The target is a DUF1440 domain-containing protein from Jatrophihabitans, and the sequence shown may be only one domain of it. The binder is a 75-residue minibinder. Every structure and every outcome below is computed, so each statement about binding is a prediction from modelled complexes, not a measurement.

Target sequence: MTLVRSVAFGLLAGAAATVAKTKAEERLQPLSERVFPPEPAQKTGIGADSAGHPENMPPAEVADRAVHAVTGGDLTDEQRQQVSPPLHWAMGLGAGVAYSVVFRHLPLLSAGRGLVAGAALFAATHGSTLPAAGMQQPPKEMPLAWWGWEAGSHLVYGVVLDSTLSALDASVDRLRG

Starting binder sequence: MSKKTIKIAILVIELIINIILILVVYFAFKLINKNDEGDPNYEEYKEERDKKLKDFQKKMKSKINKTIKQLKELL

In silico complex, binder last:
Amino acid sequence: MTLVRSVAFGLLAGAAATVAKTKAEERLQPLSERVFPPEPAQKTGIGADSAGHPENMPPAEVADRAVHAVTGGDLTDEQRQQVSPPLHWAMGLGAGVAYSVVFRHLPLLSAGRGLVAGAALFAATHGSTLPAAGMQQPPKEMPLAWWGWEAGSHLVYGVVLDSTLSALDASVDRLRG
Amino acid sequence: MSKKTIKIAILVIELIINIILILVVYFAFKLINKNDEGDPNYEEYKEERDKKLKDFQKKMKSKINKTIKQLKELL
Repeated sequence: MTLVRSVAFGLLAGAAATVAKTKAEERLQPLSERVFPPEPAQKTGIGADSAGHPENMPPAEVADRAVHAVTGGDLTDEQRQQVSPPLHWAMGLGAGVAYSVVFRHLPLLSAGRGLVAGAALFAATHGSTLPAAGMQQPPKEMPLAWWGWEAGSHLVYGVVLDSTLSALDASVDRLRG
Repeated sequence: MSKKTIKIAILVIELIINIILILVVYFAFKLINKNDEGDPNYEEYKEERDKKLKDFQKKMKSKINKTIKQLKELL
């Protein structure tokens, strides 16, 4: 398998997984909050309320901090909302390429048809680096529902990512022989 | 996991992060400049920001080129 094919399929699978994650999150947040109603104060932290405060999600915070470091200024709430979806997409495509090129070839990280990869991505971002850098409220301060929708949507991402890559590889292998 | 595989993984992640950062900063500067178009000092603000953006882009392109060179040597 060539590097070019791995990158191209990583982009395609990352796109499919990003769409699936976004749709899953939109459904999982209200479901999770119905089962485990958050306290209003718990929904004010960075990353705690994707549906109600999209301007206060980690991609928006990352973008604002990057702008602040370069200019000394900050993004408005409207600008934070405008920059967050493209950054979310870029990260989803980038993670897809990284998985396709490197991590799917590691048995531990490819286990569970991408389930472990999705869990690892969540742990490496929302579970560790984002809160450590101050780009997200610490996970133990999050409402219990947050684990349902944020972690759950990343599991969907990982499964769709691996399944799409497998289907693309199988299709090419069938055509070649 | 081999030492070579770990090095490749780190370089791929670094490359992706640096590309994303360039895009984020560029897009954000475009939004900030658009919001300032009505300000009497707009041209001064834009000139200063464009200079900072060019300096940032030069630094990041240099980092990306080094990462690509290192990846080519491992592959």

The target site is mostly helical and strongly hydrophobic. Its helices contribute A63, A66, V67, V70, T71, Q79, Q82, V83, P86, L87, A90, M91, G94, V97, A98, V102 and F103, and its loops add L75 and L106. Small residues such as alanine and glycine alternate with bulkier ones, and T71, Q79 and Q82 are the few polar points. In the starting model, binder helix 1 covers most of this surface. A9 and I13 contact target F103, V12 contacts A98 and V102, and I16 contacts G94, V97 and A98. Further along, I20 meets A90 and M91, V24 meets A63 and L87, F27 meets V83, F29 meets V70 and T71, and I32 meets L75. L31 contacts Q79 and Q82 and also hydrogen-bonds to Q79 through its backbone. Outside this helix, M1 contacts L106 from a loop, and F56 on binder helix 2 contacts V70. This design is the first reference.

The first variant carries L23F, on binder helix 1. In the reference, L23 makes no lasting contact with the target. The variant is a better predicted binder and becomes the reference. F23 has no lasting target contact in this model either, so the contacts do not explain the gain; a larger, aromatic surface close to a hydrophobic site may contribute.

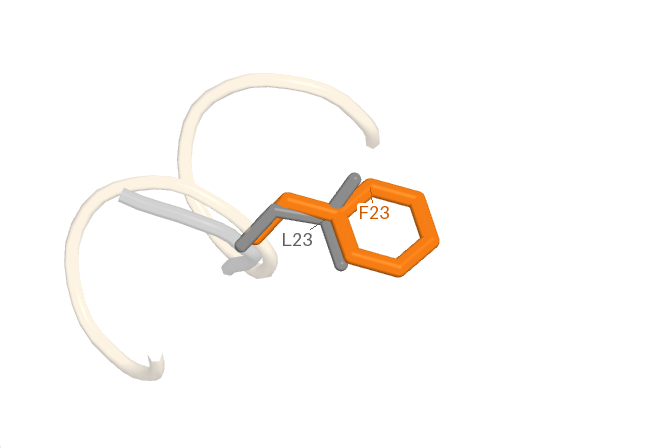
Close-up of the L23F mutation, with the old side chain in gray and the new one in orange; no target residue, which would be blue, is close enough to be drawn. Only one of the repeated predictions is pictured each time, with dashes for its possible hydrogen bonds; only those that persist from model to model count as bonds in the text.

The next variant adds K52D, on binder helix 2, where K52 sits at the edge of the interface and only grazes target V70 and T71. The mutation is predicted to be strongly damaging, and the reference stands. The model gives no trustworthy placement for the variant, so its contacts cannot be read. One possible reason is that a shorter, negatively charged side chain suits this edge less well than a long, positively charged one.

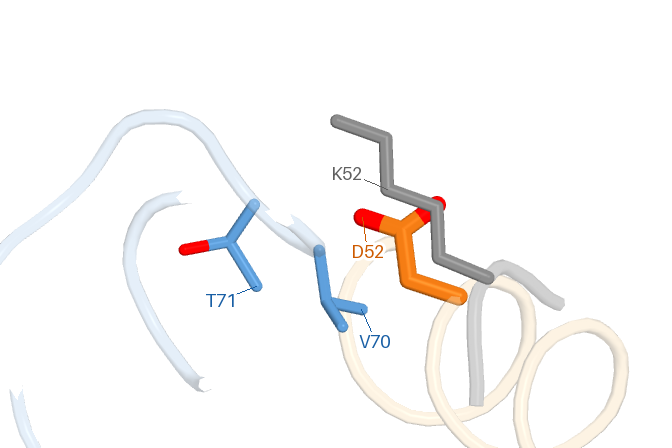
Close-up of the K52D mutation beside target residues V70 and T71.

E48K reverses a charge on binder helix 2, at a position where E48 has no lasting contact with the target. The variant is a poorer predicted binder and is not carried forward. K48 does not reach the target either, while F23, elsewhere on the binder, gains a contact with target P86. The contacts therefore offer no reason for the loss.

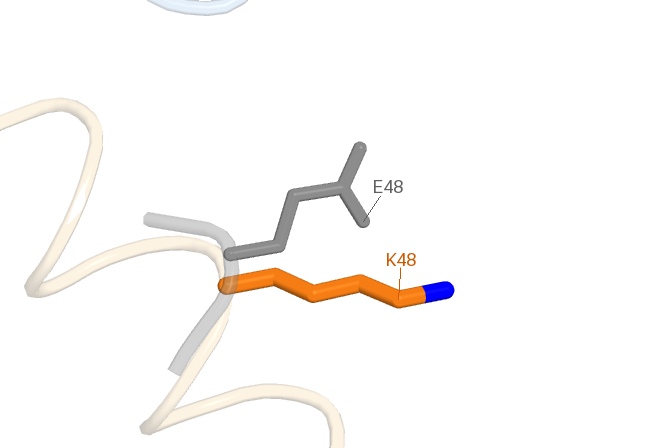
Close-up of the E48K mutation, with no target residue close enough to be drawn.

M1L changes the first residue of the binder, in the loop before helix 1, where M1 rests against target L106. Predicted affinity is higher with this mutation, and the variant becomes the reference, now carrying L23F and M1L. L1 shows no lasting contact in this model, so the gain is not explained by a tighter fit to L106. Leucine does keep the position hydrophobic.

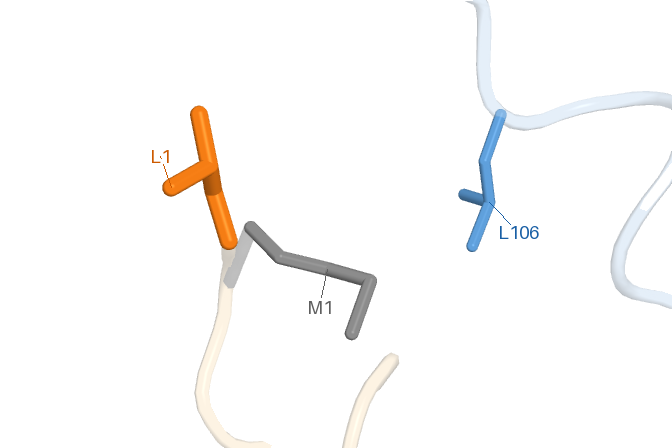
Close-up of the M1L mutation near target residue L106.

The following variant combines E48K + K52D on binder helix 2. E48 is free of the target, and K52 lies lightly against V70 and T71. Together the mutations are expected to hurt binding, and the reference is unchanged. K48 remains free and D52 still touches V70 and T71 only lightly. Elsewhere, V25 gains V70 while I16 loses V97. The pair swaps the charges of both positions, which may matter, but this variant cannot divide the effect between them.

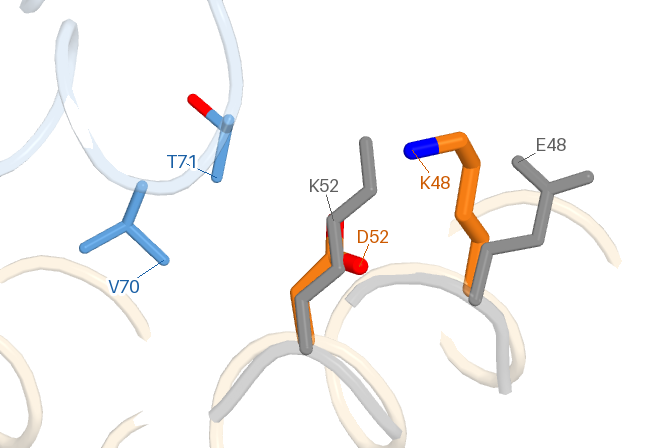
Close-up of the K52D and E48K mutations, with target residues V70 and T71.

R49N replaces a long, charged residue on binder helix 2 with a shorter, neutral one. R49 makes no lasting target contact in the reference. The variant is expected to be a much weaker binder and is set aside. N49 lightly touches target T71, and K52 gains a contact with T71, but I16 loses V97. New polar contacts at the edge evidently do not compensate in the prediction; the missing positive charge is a plausible factor.

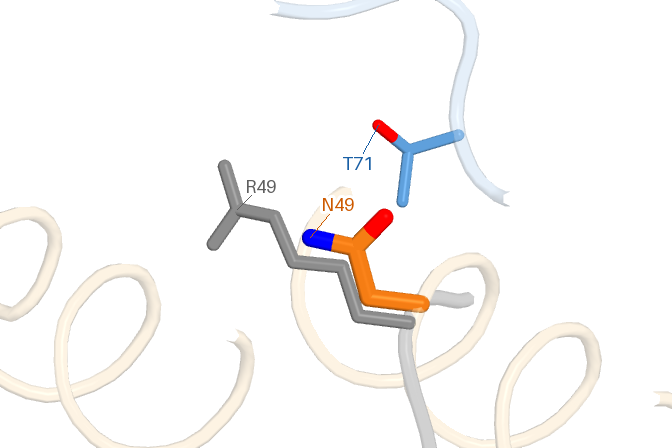
Close-up of the R49N mutation near target residue T71.

E48K is then modelled alone on the current reference, which has M1L as well as L23F. E48 again has no lasting target contact. Here the mutation is predicted to be tolerated, with affinity about the same, and the reference is kept. K48 also stays clear of the target, which fits a neutral result. The same mutation looked unfavorable before M1L was present, so its effect remains uncertain.

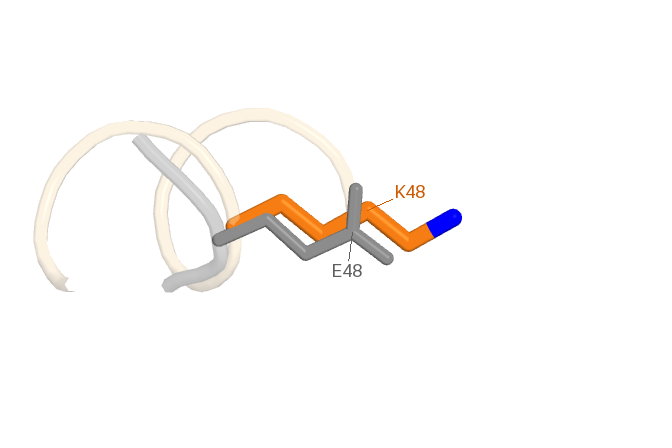
Close-up of the E48K mutation on the reference with M1L, with no target residue close enough to be drawn.

A28L enlarges a small residue on binder helix 1. A28 sits close to the target but only grazes V67 and L75. Predicted affinity is far lower for this variant, and the reference does not change. The model finds no dependable placement, so no new contacts can be described. The likely reason is size: leucine may be too bulky for a position where alanine already lies near the target.

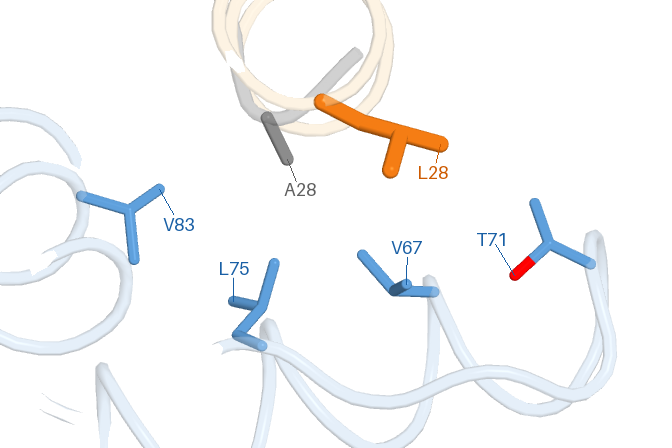
Close-up of the A28L mutation, with target residues V67, T71, L75 and V83.

V24I + F27Y alters two contact residues on binder helix 1. V24 lies against target A63 and L87, and F27 against V83 and P86. The pair is predicted to be highly advantageous, and the variant becomes the reference with M1L, L23F, V24I and F27Y. I24 now contacts V83 and L87, Y27 keeps V83 and P86, and F23 gains P86 and A90. Isoleucine adds hydrophobic bulk, while tyrosine retains the aromatic ring and adds a polar group. Either change, or both, could account for the gain.

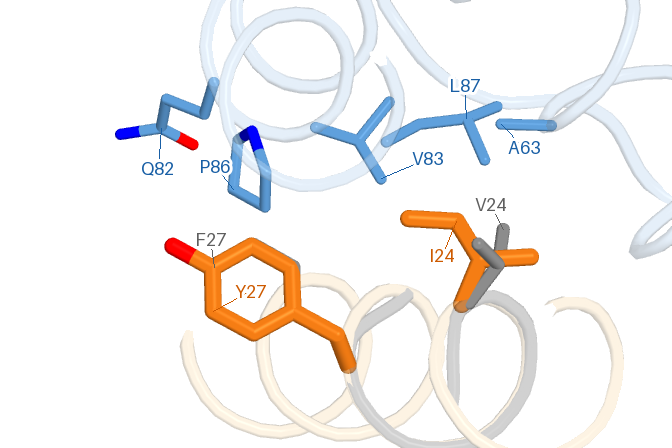
Close-up of the V24I and F27Y mutations, with target residues A63, Q82, V83, P86 and L87.

K52D is modelled again, now on the improved helix 1. K52 still makes only light contact with target V70 and T71. The variant is a poorer predicted binder, and the reference is retained. D52 touches the same two residues just as lightly, so the contacts alone do not explain the loss. The change from positive to negative charge remains a reasonable explanation.

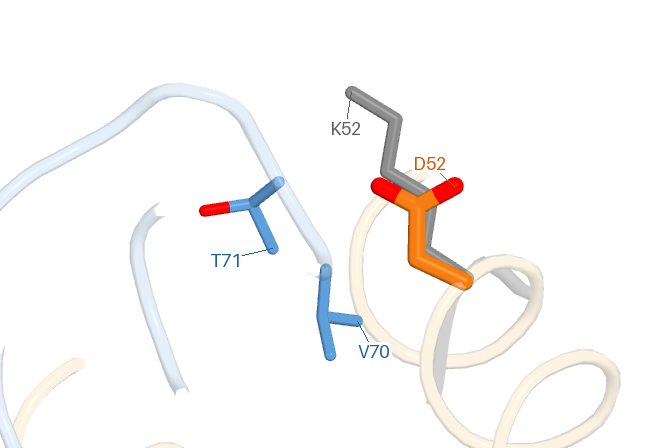
Close-up of the K52D mutation on the reference with V24I and F27Y, beside target residues V70 and T71.

R49N also returns on this reference, where R49 has no lasting contact with the target. The mutation is predicted to be damaging and is not adopted. N49 makes no lasting contact either, but V12, far away on helix 1, loses target A98. As before, removal of the positive charge may contribute, though no direct contact shows how.

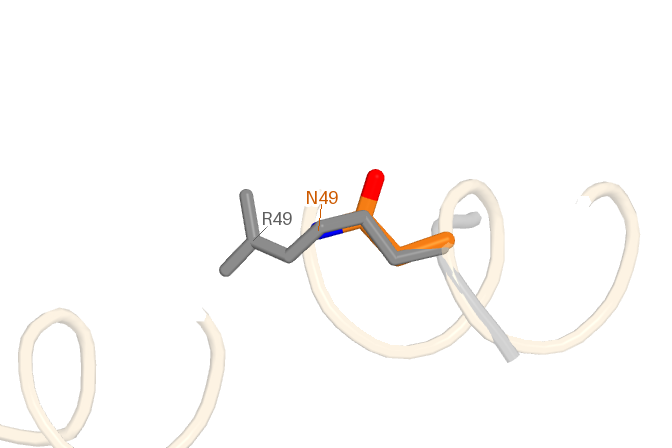
Close-up of the R49N mutation on the reference with V24I and F27Y, with no target residue close enough to be drawn.

A9G + I24F changes two positions on binder helix 1. A9 rests against target F103, and I24 against V83 and L87. The variant is expected to be a far weaker binder, and the reference stays in place. G9 only grazes V102 and F103. F24 reaches A63, V83 and L87, yet F23 loses P86 and A90, and V25 loses A66. Glycine offers less hydrophobic surface and phenylalanine may crowd its neighbors, but the two effects cannot be separated.

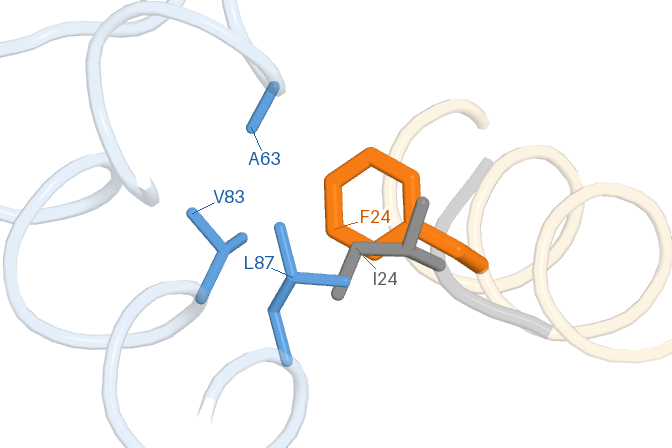
Close-up of the I24F mutation, with target residues A63, V83 and L87.

I13V trims a hydrophobic residue on binder helix 1 that contacts target F103. Predicted affinity is essentially unchanged, and the reference is kept. V13 still contacts F103, although V12 loses A98. Valine is slightly smaller but equally nonpolar, which probably explains why the exchange is tolerated.

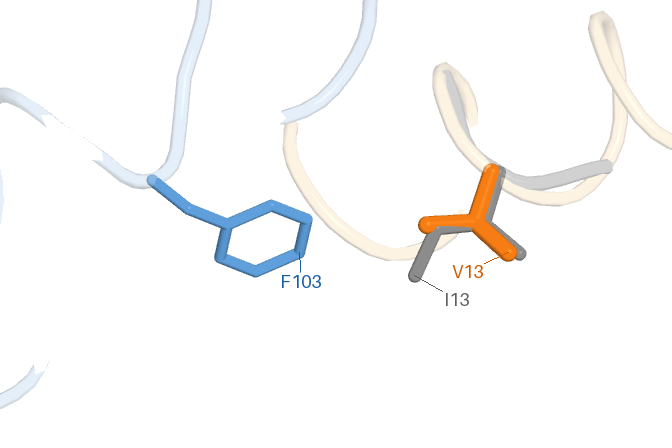
Close-up of the I13V mutation against target residue F103.

L31I + K52A joins a helix 1 position to one on helix 2. L31 contacts target Q82 and hydrogen-bonds to Q79 through its backbone; K52 grazes V70 and T71. The combination is predicted to be severely damaging, and the reference remains. I31 contacts Q82 and V83, but the hydrogen bond to Q79 is absent. A52 barely reaches V70, and I16 loses V97. The lost hydrogen bond is a plausible cause, as is the loss of lysine's length and charge, and the pair does not show which matters more.

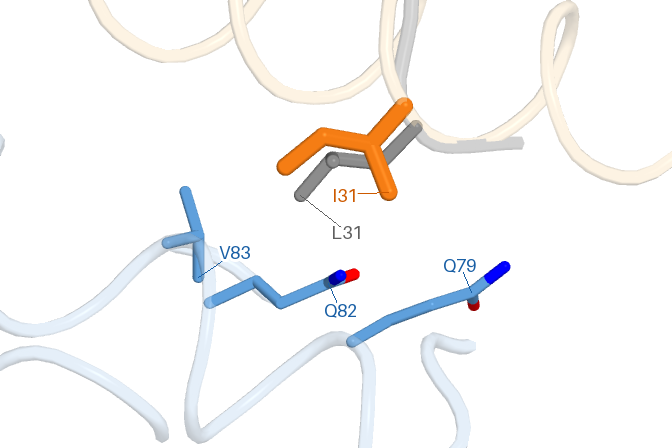
Close-up of the L31I mutation, with target residues Q79, Q82 and V83.

L21F places an aromatic residue on binder helix 1, where L21 lightly touches target A66. The variant is expected to bind less well, and the reference is not replaced. F21 has no lasting target contact, and V12 loses A98. The larger ring may simply fit poorly beside a small alanine.

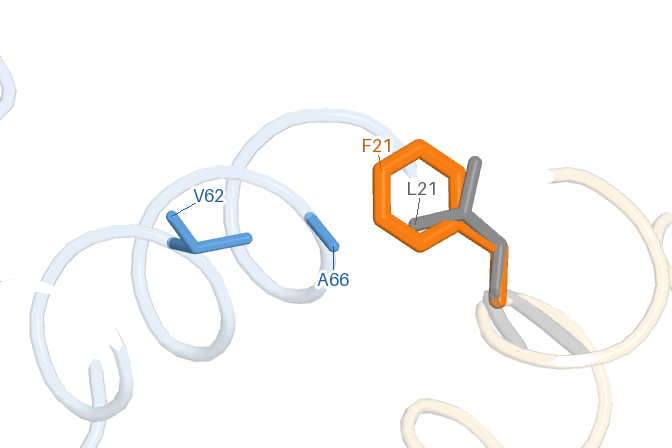
Close-up of the L21F mutation, with target residues V62 and A66.

The best design overall is therefore the reference with M1L, L23F, V24I and F27Y, which is predicted to bind far better than the starting design.

Final binder sequence: LSKKTIKIAILVIELIINIILIFIVYYAFKLINKNDEGDPNYEEYKEERDKKLKDFQKKMKSKINKTIKQLKELL

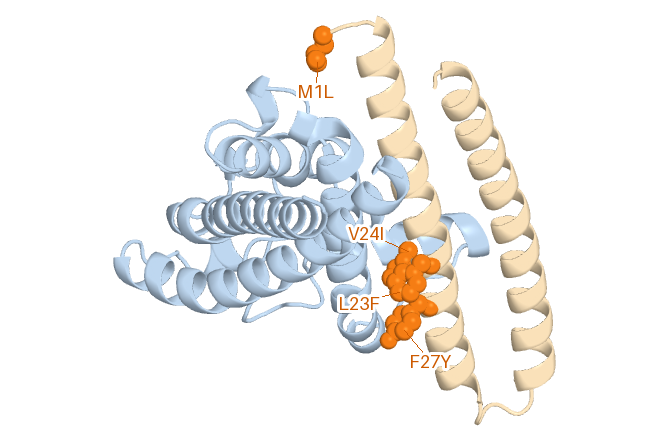
The whole final complex, with the target in pale blue, the binder in pale orange, and the side chains that differ from the start as orange spheres.

In this final model L1 does contact target L106, although it showed no lasting contact when first introduced.

Overall, the predictions favor a binder that lays a continuous hydrophobic helix along this target. A9, V12, I13, I16 and I20 cover the stretch from A90 to F103. Position 13 accepts isoleucine or valine, and alanine at position 9 looks safer than glycine, though glycine was modelled only alongside I24F. Around V83, P86, L87 and A90, the favored set is F23, I24 and Y27. The benefit of F23 is seen on its own, whereas I24 and Y27 are supported only as a pair. Leucine is favored at position 1.

Added bulk is not useful everywhere: the predictions favor keeping alanine at position 28 and leucine at position 21. L31 is best kept, with its backbone hydrogen bond to Q79, though the evidence against isoleucine comes from a double mutation. F29, I32 and F56 supply hydrophobic contacts to V70, T71 and L75, but they were never varied, so their importance is inferred from contacts alone. On helix 2, the predictions favor keeping positively charged R49 and K52 and avoiding aspartate at 52 in particular, while reversing the charge at E48 brings no predicted gain.